# Nanobody design review: a YlbF family regulator from Clostridiales bacterium

Target sequence: MEIMQAAEQLGRAIKESELYRRFESAKSAYENDQTLMGYLGEYQADKKTLERAGQMEEVDTHLVDTLNERIDELYKLVTENPVYIEYVGAQEAVNRLMEEVNIKITHTITGRMPCSHGCADCASCHHEHE

Starting nanobody, numbered sequentially like the target: EVQLVESGGGLVQAGDSLRLSCTASGRTDRIYAFAWFRQAPGKEREFVSVISWSSGRTDYADSVRGRFSISADSAKNTVYLQMNSLKPEDTAVYYCAVRVLYYYYGARSPGGYDHWGQGTQVTVSS

The predicted pose of the binder on its target:
């Protein structure tokens, strides 16, 4: 079908784009960074331990304080890591590209332009094709 | 750390509307997205909607698109889910969830969320 063929060509163009290649590289670096994955695992484990500590009949405030300090430090270690920063940025760039593609498709189908041909004064709502 | 409280659930009839609220407290400065999930009895927790805290960008499950609307009031650290044209199949416990760290699993997966609320029951009778 012609429509589906065009969709496939669009998909290939996106996949071959510099933005998407950046994302694939960043994702691979993120997934394979054992230090970063370790911090994420510790962060999640400490949050679970903190939740259990808060559910105990008598709350150990030293443990809670220690866990909160560790969670805060792990958050900083993750969010300041260059591999993490690049992954987040690359993902957001792909998200913006996908939004722009969707906007372009919609505009092409519907012709949604401001009613006055682009300038409020020469082609505003009351100006005609004279 | 971050605590989430849902409210606004209840019993309604098909075709009715409900508005759910989720208010975040604690370390809210690190939240970058809020989502709603729901869980019907005997089923897995499923994605309903998400809003990016910084951009306001939203996404919806196909089953609710056009009927549900997510919005945010950043001054109150609160997100809302407006549920219109409710159907019996929308009956579930609705959970609020937040993303603090950017996991590579997507926003539609429960695994991409750091904190969860206790849930609020929504029951839609025919």
């Amino acid at each position: 079908m012609e429509i589906m063929q065009a969709a496939e060509q669009l998909g290939r163009a996106i996949k071959e784009s510099e933005l998407y290649r950046r994302f694939e590289s960043a994702k691979s670096a993120y997934e394979n960074d054992q230090t970063l994955m370790g911090y994420l695992g510790e962060y999640q484990a400490d949050k679970k331990t903190l939740e259990r500590a808060g559910q105990m009949e008598e709350v150990d405030t030293h443990l809670v304080d220690t866990l909160n300090e560790r969670i805060d430090e792990l958050y900083k270690l993750v969010t300041e890591n260059p591999v993490y920063i690049e992954y987040v940025g690359a993902q957001e760039a792909v998200n913006r590209l996908m939004e722009e593609v969707n906007i372009k498709i919609t505009h092409t189908i519907t012709g949604r332009m401001p009613c006055s041909h682009g300038c409020a004064d020469c082609a505003s709502c009351h100006h005609e094709h004279e | 750390e971050v605590q989430l409280v849902e409210s606004g659930g209840g019993l309604v009839q098909a075709g009715d509307s409900l508005r759910l609220s989720c208010t975040a407290s604690g370390r809210t400065d690190r939240i970058y997205a809020f989502a709603w999930f729901r869980q019907a009895p005997g089923k897995e927790r499923e994605f309903v909607s998400v809003i990016s805290w910084s951009s306001g960008r939203t996404d919806y499950a196909d089953s609710v698109r056009g009927r549900f609307s997510i919005s945010a009031d950043s001054a109150k650290n609160t997100v809302y889910l407006q549920m219109n044209s409710l159907k019996p199949e929308d009956t579930a416990v609705y959970y609020c969830a937040v993303r603090v760290l950017y996991y590579y699993y997507g926003a539609r997966s429960p695994g991409g969320y750091d904190h969860w609320g206790q849930g609020t029951q929504v029951t839609v009778s025919s």

All structures and binding effects here are predictions from modelled interfaces, not measurements.

## Gly106Asn

Gly106Asn, in CDR3, is predicted to destabilize the complex relative to the starting design. The glycine has no consistent target contact and the mutant cannot be placed reliably, so contacts do not explain the loss.

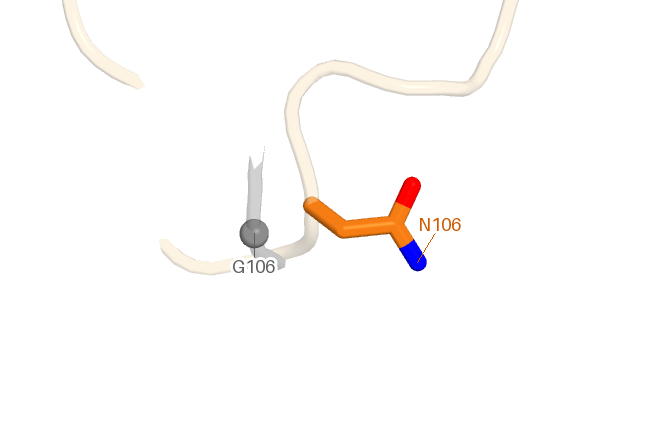
Gly106Asn, with no target residue near enough to draw; close-ups show old side chains in gray, new ones in orange and target residues in blue. Dashes in these pictures mark polar contacts in a single prediction; some don't hold up in repeat predictions, and the text doesn't count them.

## Leu101Tyr/Tyr104His

This CDR3 double mutant is predicted to bind much more weakly. Binder Leu101 sits against target Tyr43, Tyr75 and Val78, while binder Tyr104 covers target Lys27, Tyr30, Glu31 and Tyr87. No clear binding mode remains, and either substitution could be responsible.

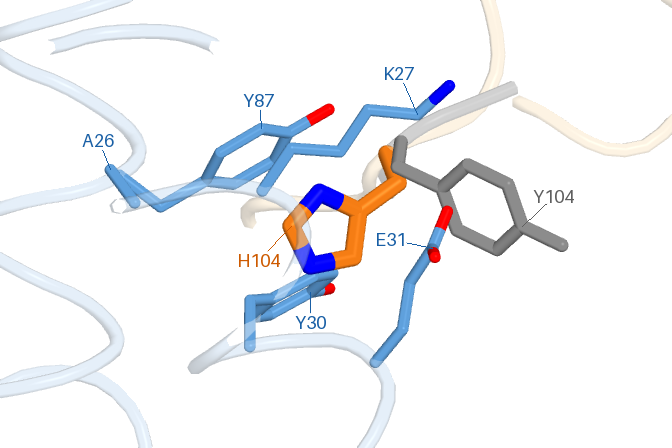
Tyr104His, overlaid on the earlier pose, near target Lys27, Tyr30, Glu31 and Tyr87.

## Asp29Glu/Arg30Gly

Together, these CDR1 substitutions are predicted to destabilize the complex greatly. Binder Asp29 makes no stable contact, whereas Arg30 forms a salt bridge with target Asp72 and leans on target Tyr75. Losing arginine is the likelier cause, although the mutant's placement is uncertain and the two effects are not separated.

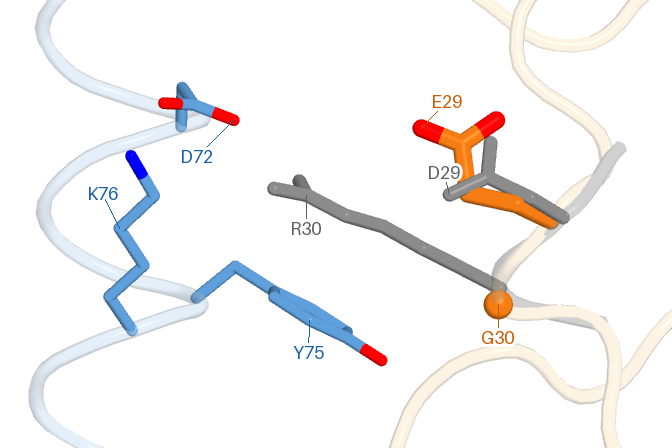
Asp29Glu/Arg30Gly, overlaid on the earlier pose, with target Asp72, Tyr75 and Lys76.

## Tyr103Met

By the model, Tyr103Met is less likely to bind. The CDR3 tyrosine rests against target Gln44, and methionine yields no dependable pose. A flexible chain may replace the flat ring poorly.

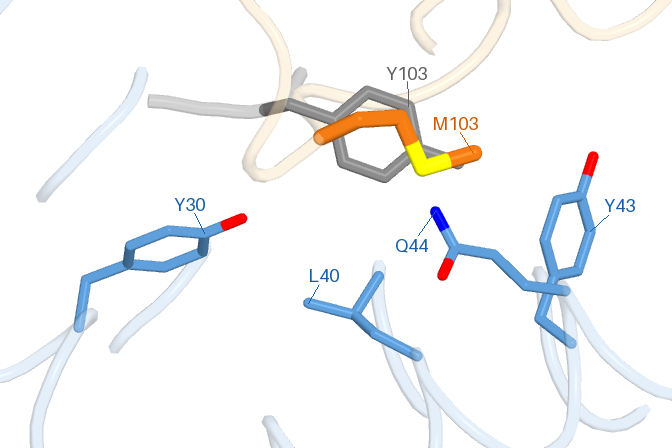
Tyr103Met beside target Tyr30, Leu40, Tyr43 and Gln44.

## Arg30Leu

Much weaker binding is predicted for Arg30Leu. Leucine could offer target Tyr75 a nonpolar surface but cannot pair with target Asp72. The mutant has no settled orientation, which suggests that nonpolar contact alone is insufficient here.

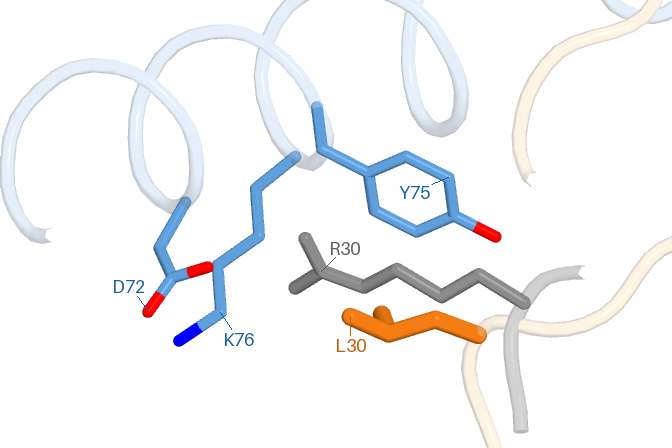
Arg30Leu near target Asp72, Tyr75 and Lys76.

## Tyr104Arg

Tyr104Arg is predicted to destabilize the complex. The original ring touches both Glu31 and Lys27 of the target, so arginine could meet repulsion as well as attraction. Without a reliable mutant structure, that remains conjecture.

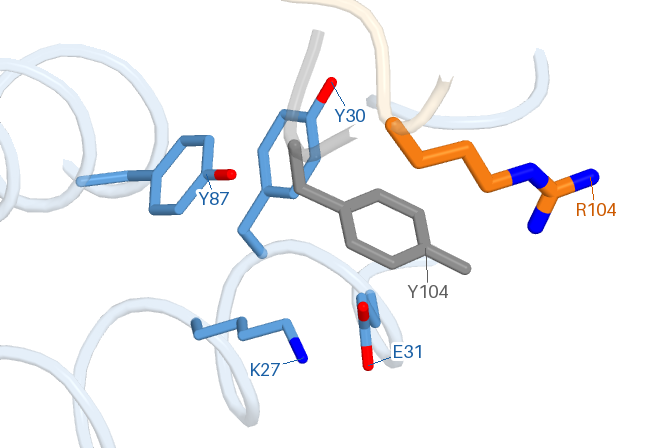
Tyr104Arg among target Lys27, Tyr30, Glu31 and Tyr87.

## Tyr102Leu

Tyr102Leu, in CDR3, is predicted to bind more tightly and becomes the current lead. Leucine keeps the backbone hydrogen bonds to target Tyr30 and Tyr84, and the packing against target Tyr84, Tyr87, Val88 and Gln91.

The gains appear next door: binder Tyr103 now touches target Tyr43, and binder Tyr104 makes a backbone hydrogen bond to target Tyr30. The smaller side chain may let the loop settle better against these helices.

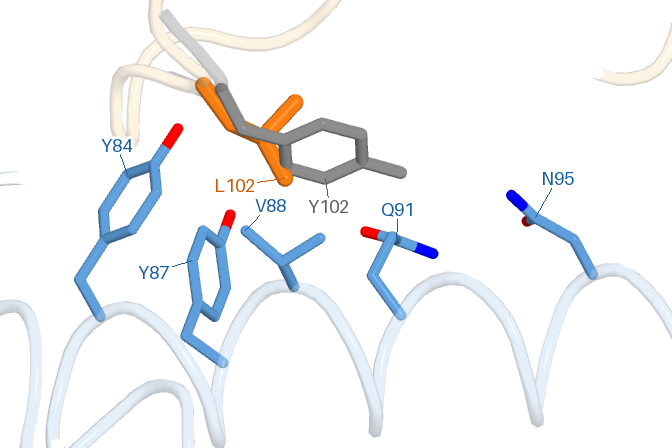
Tyr102Leu with target Tyr84, Tyr87, Val88 and Gln91.

## Leu102Phe

Compared with the current lead, Leu102Phe is predicted to bind more weakly. Leucine's hydrogen bonds and packing give way to an uncertain pose. Both aromatic residues fare worse than leucine, suggesting that the patch around target Val88 prefers a compact aliphatic group.

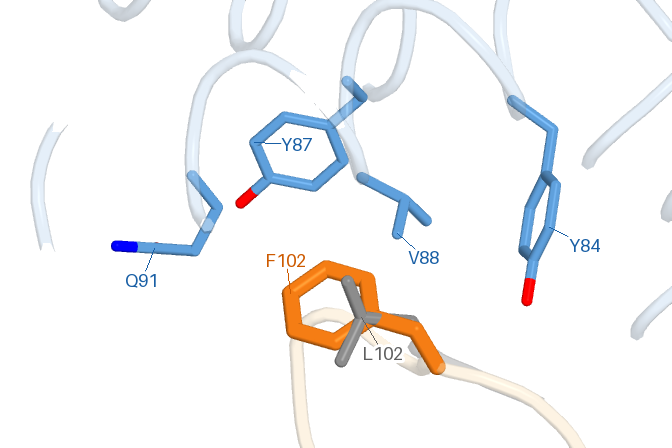
Leu102Phe beside target Tyr84, Tyr87, Val88 and Gln91.

## Arg30Pro

Arg30Pro makes binding far less likely in the model. Proline cannot reproduce the salt bridge to target Asp72, has little reach toward target Tyr75 and may distort CDR1. No convincing arrangement emerges.

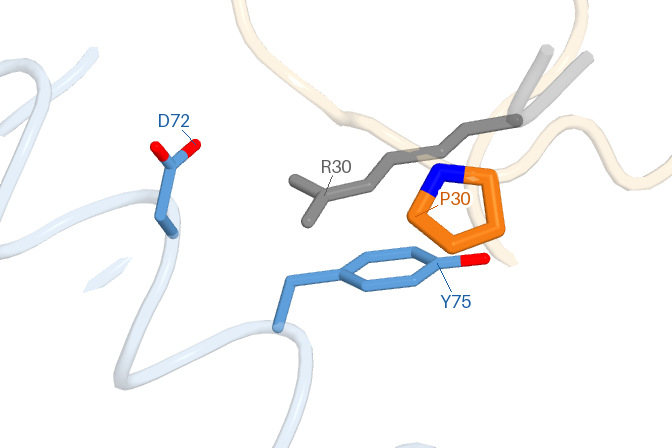
Arg30Pro near target Asp72 and Tyr75.

## Leu101Gln

A large destabilization is predicted for Leu101Gln. In the current lead, this leucine nestles among target Leu40, Tyr43, Tyr75 and Val78. The mutant cannot be positioned with confidence, plausibly because burying a polar amide in this hydrophobic pocket is costly.

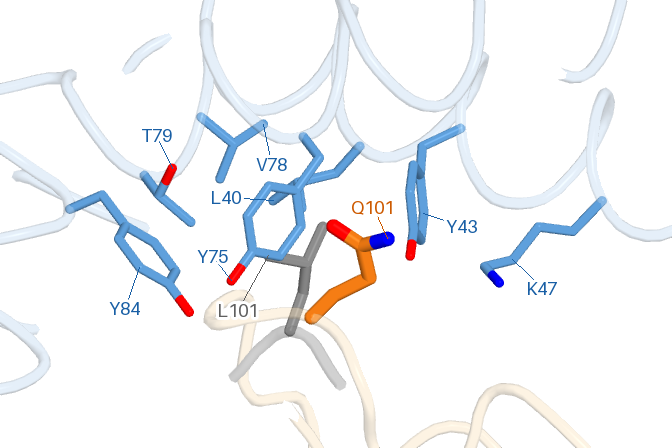
Leu101Gln, overlaid on the earlier pose, among target Leu40, Tyr43, Tyr75 and Val78.

## Arg30Tyr

The Arg30Tyr mutant is predicted to bind much more weakly. Its binding mode is unresolved. A ring might still reach target Tyr75, but like the other replacements it lacks a positive charge for target Asp72.

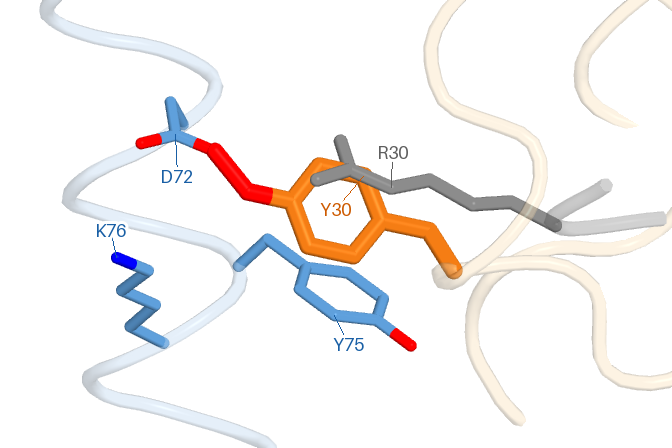
Arg30Tyr with target Asp72, Tyr75 and Lys76.

## Tyr104Gly

Tyr104Gly is predicted to stabilize the complex and joins Tyr102Leu in the current lead. By this stage the tyrosine's packing is limited to target Glu31. Glycine gives that up but keeps the backbone hydrogen bond to target Tyr30.

Binder Leu102 also loses contact with target Gln91, as does binder Asp114 with target Lys47. The contacts therefore do not explain the gain; glycine may allow a more relaxed loop conformation.

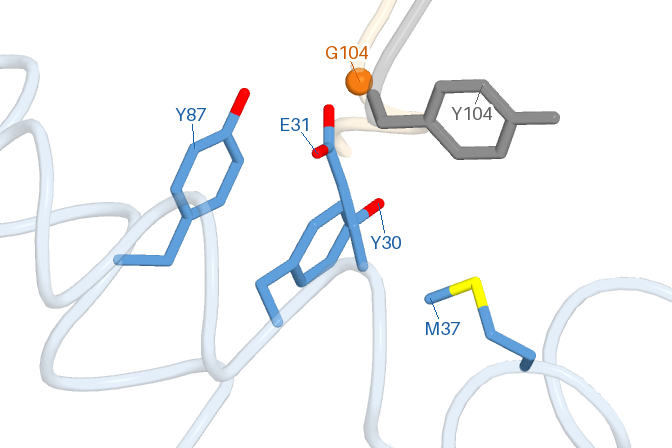
Tyr104Gly near target Tyr30, Glu31, Met37 and Tyr87.

## Arg30Tyr/Leu101Phe

This pair is predicted to bind more weakly than the current lead. Binder Tyr30 lies against target Asp72 and Tyr75, with a hydrogen bond replacing the salt bridge. Binder Phe101 keeps leucine's partners and adds target Thr79 and Tyr84.

Elsewhere, binder Arg27 engages target Asn68 and binder Arg57 pairs with target Glu92, while binder Tyr32 and Tyr103 lose their respective hydrogen bond to target Glu92 and packing against target Gln44. The lost charge at position 30 may outweigh the additions.

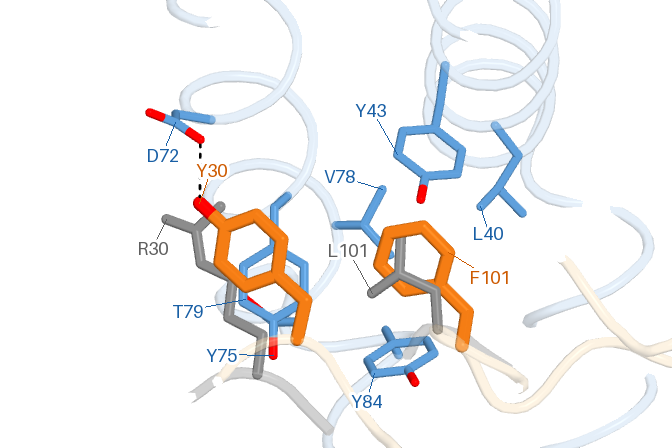
Arg30Tyr/Leu101Phe with target Leu40, Tyr43, Asp72, Tyr75, Thr79 and Tyr84.

## Arg57Asn/Leu101Asn

By the model, this mutant is far less likely to bind. Binder Arg57, in CDR2, touches target Asn95 and the like-charged Arg96, while binder Leu101 fills the hydrophobic pocket. The mutant has no trustworthy pose. Leu101Gln points to polarity at 101 as the problem, but Arg57Asn may contribute.

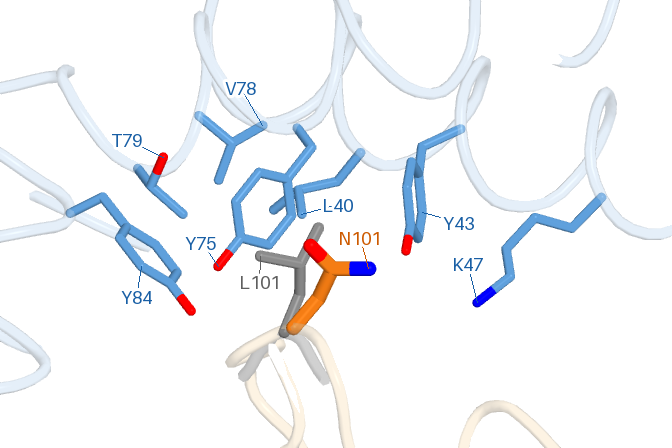
Leu101Asn, overlaid on the earlier pose, among target Leu40, Tyr43, Tyr75 and Val78.

## Arg57Phe/Gly112Glu

Tighter binding is predicted for Arg57Phe/Gly112Glu, and both substitutions enter the current lead. Phenylalanine keeps the contact with target Asn95 and removes a positive charge beside target Arg96. In CDR3, neither residue at 112 contacts the target consistently, although binder Asp114 regains target Lys47. Relief of repulsion is plausible, but neither substitution is tested alone.

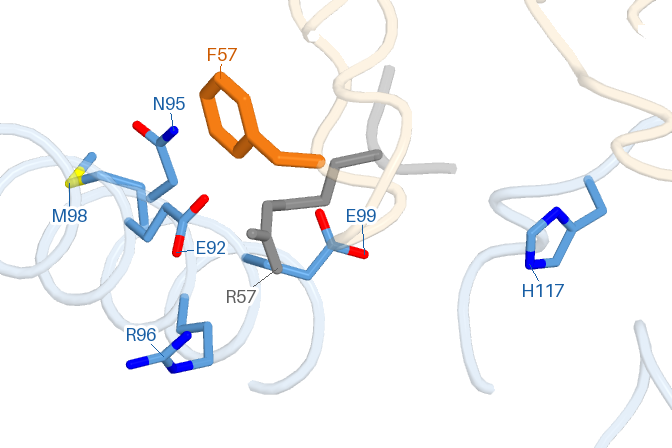
Arg57Phe near target Glu92, Asn95, Arg96 and Glu99.

## Arg27Met/Leu101Phe

Predicted binding is essentially unchanged with Arg27Met/Leu101Phe, so the current lead stays. In CDR1, methionine forfeits the salt bridge to target Asp72 and finds no lasting partner. Binder Phe101 again reaches target Thr79.

Binder Arg30 gains packing against target Asp72, while binder Phe57 loses target Asn95 and binder Tyr103 loses target Tyr43. The substitutions may offset each other, or both may matter little.

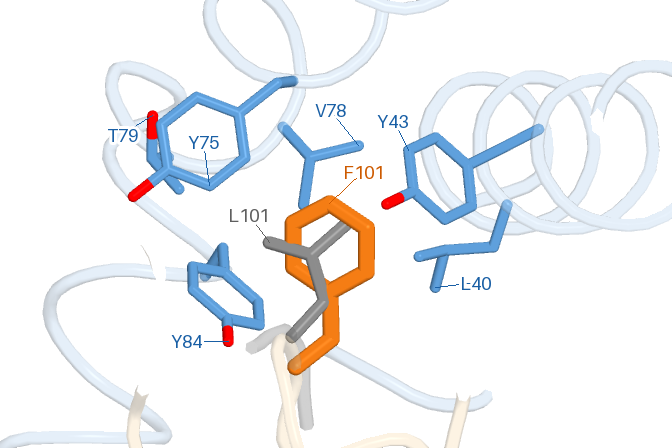
Leu101Phe among target Leu40, Tyr43, Tyr75, Val78, Thr79 and Tyr84.

## Phe57Val/Tyr105Gly

Phe57Val/Tyr105Gly is predicted to stabilize the complex, and both substitutions are kept. Where phenylalanine touches only target Asn95, valine also meets Arg96 and Glu99. In CDR3, Tyr105 merely grazes target Gln44, and glycine makes no persistent contact.

Binder Thr58 gains hydrogen bonds to target Glu99, including through the backbone, and binder Arg30 adds packing against target Asp72. A smaller residue at 57 may let CDR2 approach the helix, though Gly105 could share the credit.

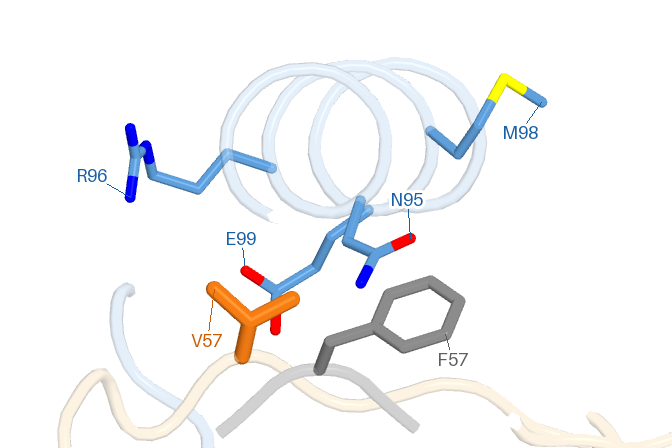
Phe57Val beside target Asn95, Arg96, Met98 and Glu99.

## Arg57Val/Tyr102Leu/Tyr104Gly/Tyr105Gly/Gly112Glu

These accumulated substitutions give the best design overall. It is predicted to bind much more tightly than the starting nanobody, with a confidently modelled interface.

Final sequence: EVQLVESGGGLVQAGDSLRLSCTASGRTDRIYAFAWFRQAPGKEREFVSVISWSSGVTDYADSVRGRFSISADSAKNTVYLQMNSLKPEDTAVYYCAVRVLLYGGGARSPGEYDHWGQGTQVTVSS

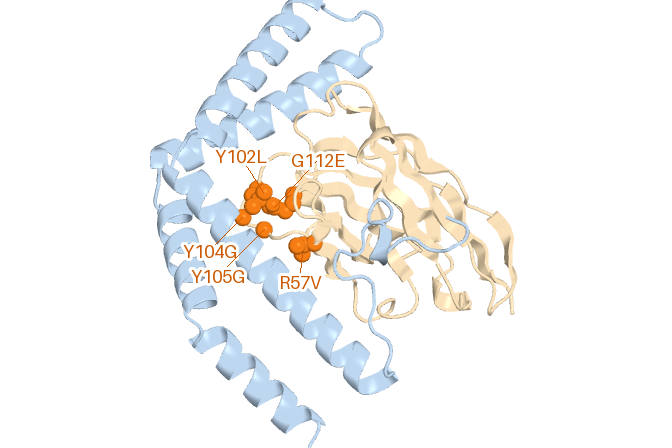
The final complex, with the target in pale blue, the binder in pale orange and side chains that differ from the start as orange spheres.

## What the predictions favor

The predictions favor a nonpolar CDR3 core against the target's helices. Binder position 101 needs a hydrophobic side chain for target Leu40, Tyr43, Tyr75 and Val78. Leucine suits it, and phenylalanine may be tolerated, although it is tested only in pairs. Leucine is preferred over the aromatics tried at binder 102, and tyrosine over methionine at 103. Glycine suffices at 104, where the hydrogen bond to target Tyr30 uses the backbone.

In CDR1, the model favors Arg30 for target Asp72 and Tyr75. Binder Arg27 shares that aspartate, but its importance is less clear. In CDR2, a small uncharged residue at 57 appears to suit the helix bearing target Arg96, with binder Thr58 bonding to target Glu99. Binder Val57, Gly105 and Glu112 are supported only by paired substitutions.

The changes to avoid in the binder, on these predictions, are replacing Arg30, putting polar groups at 101, and introducing arginine at 104 or asparagine at 106.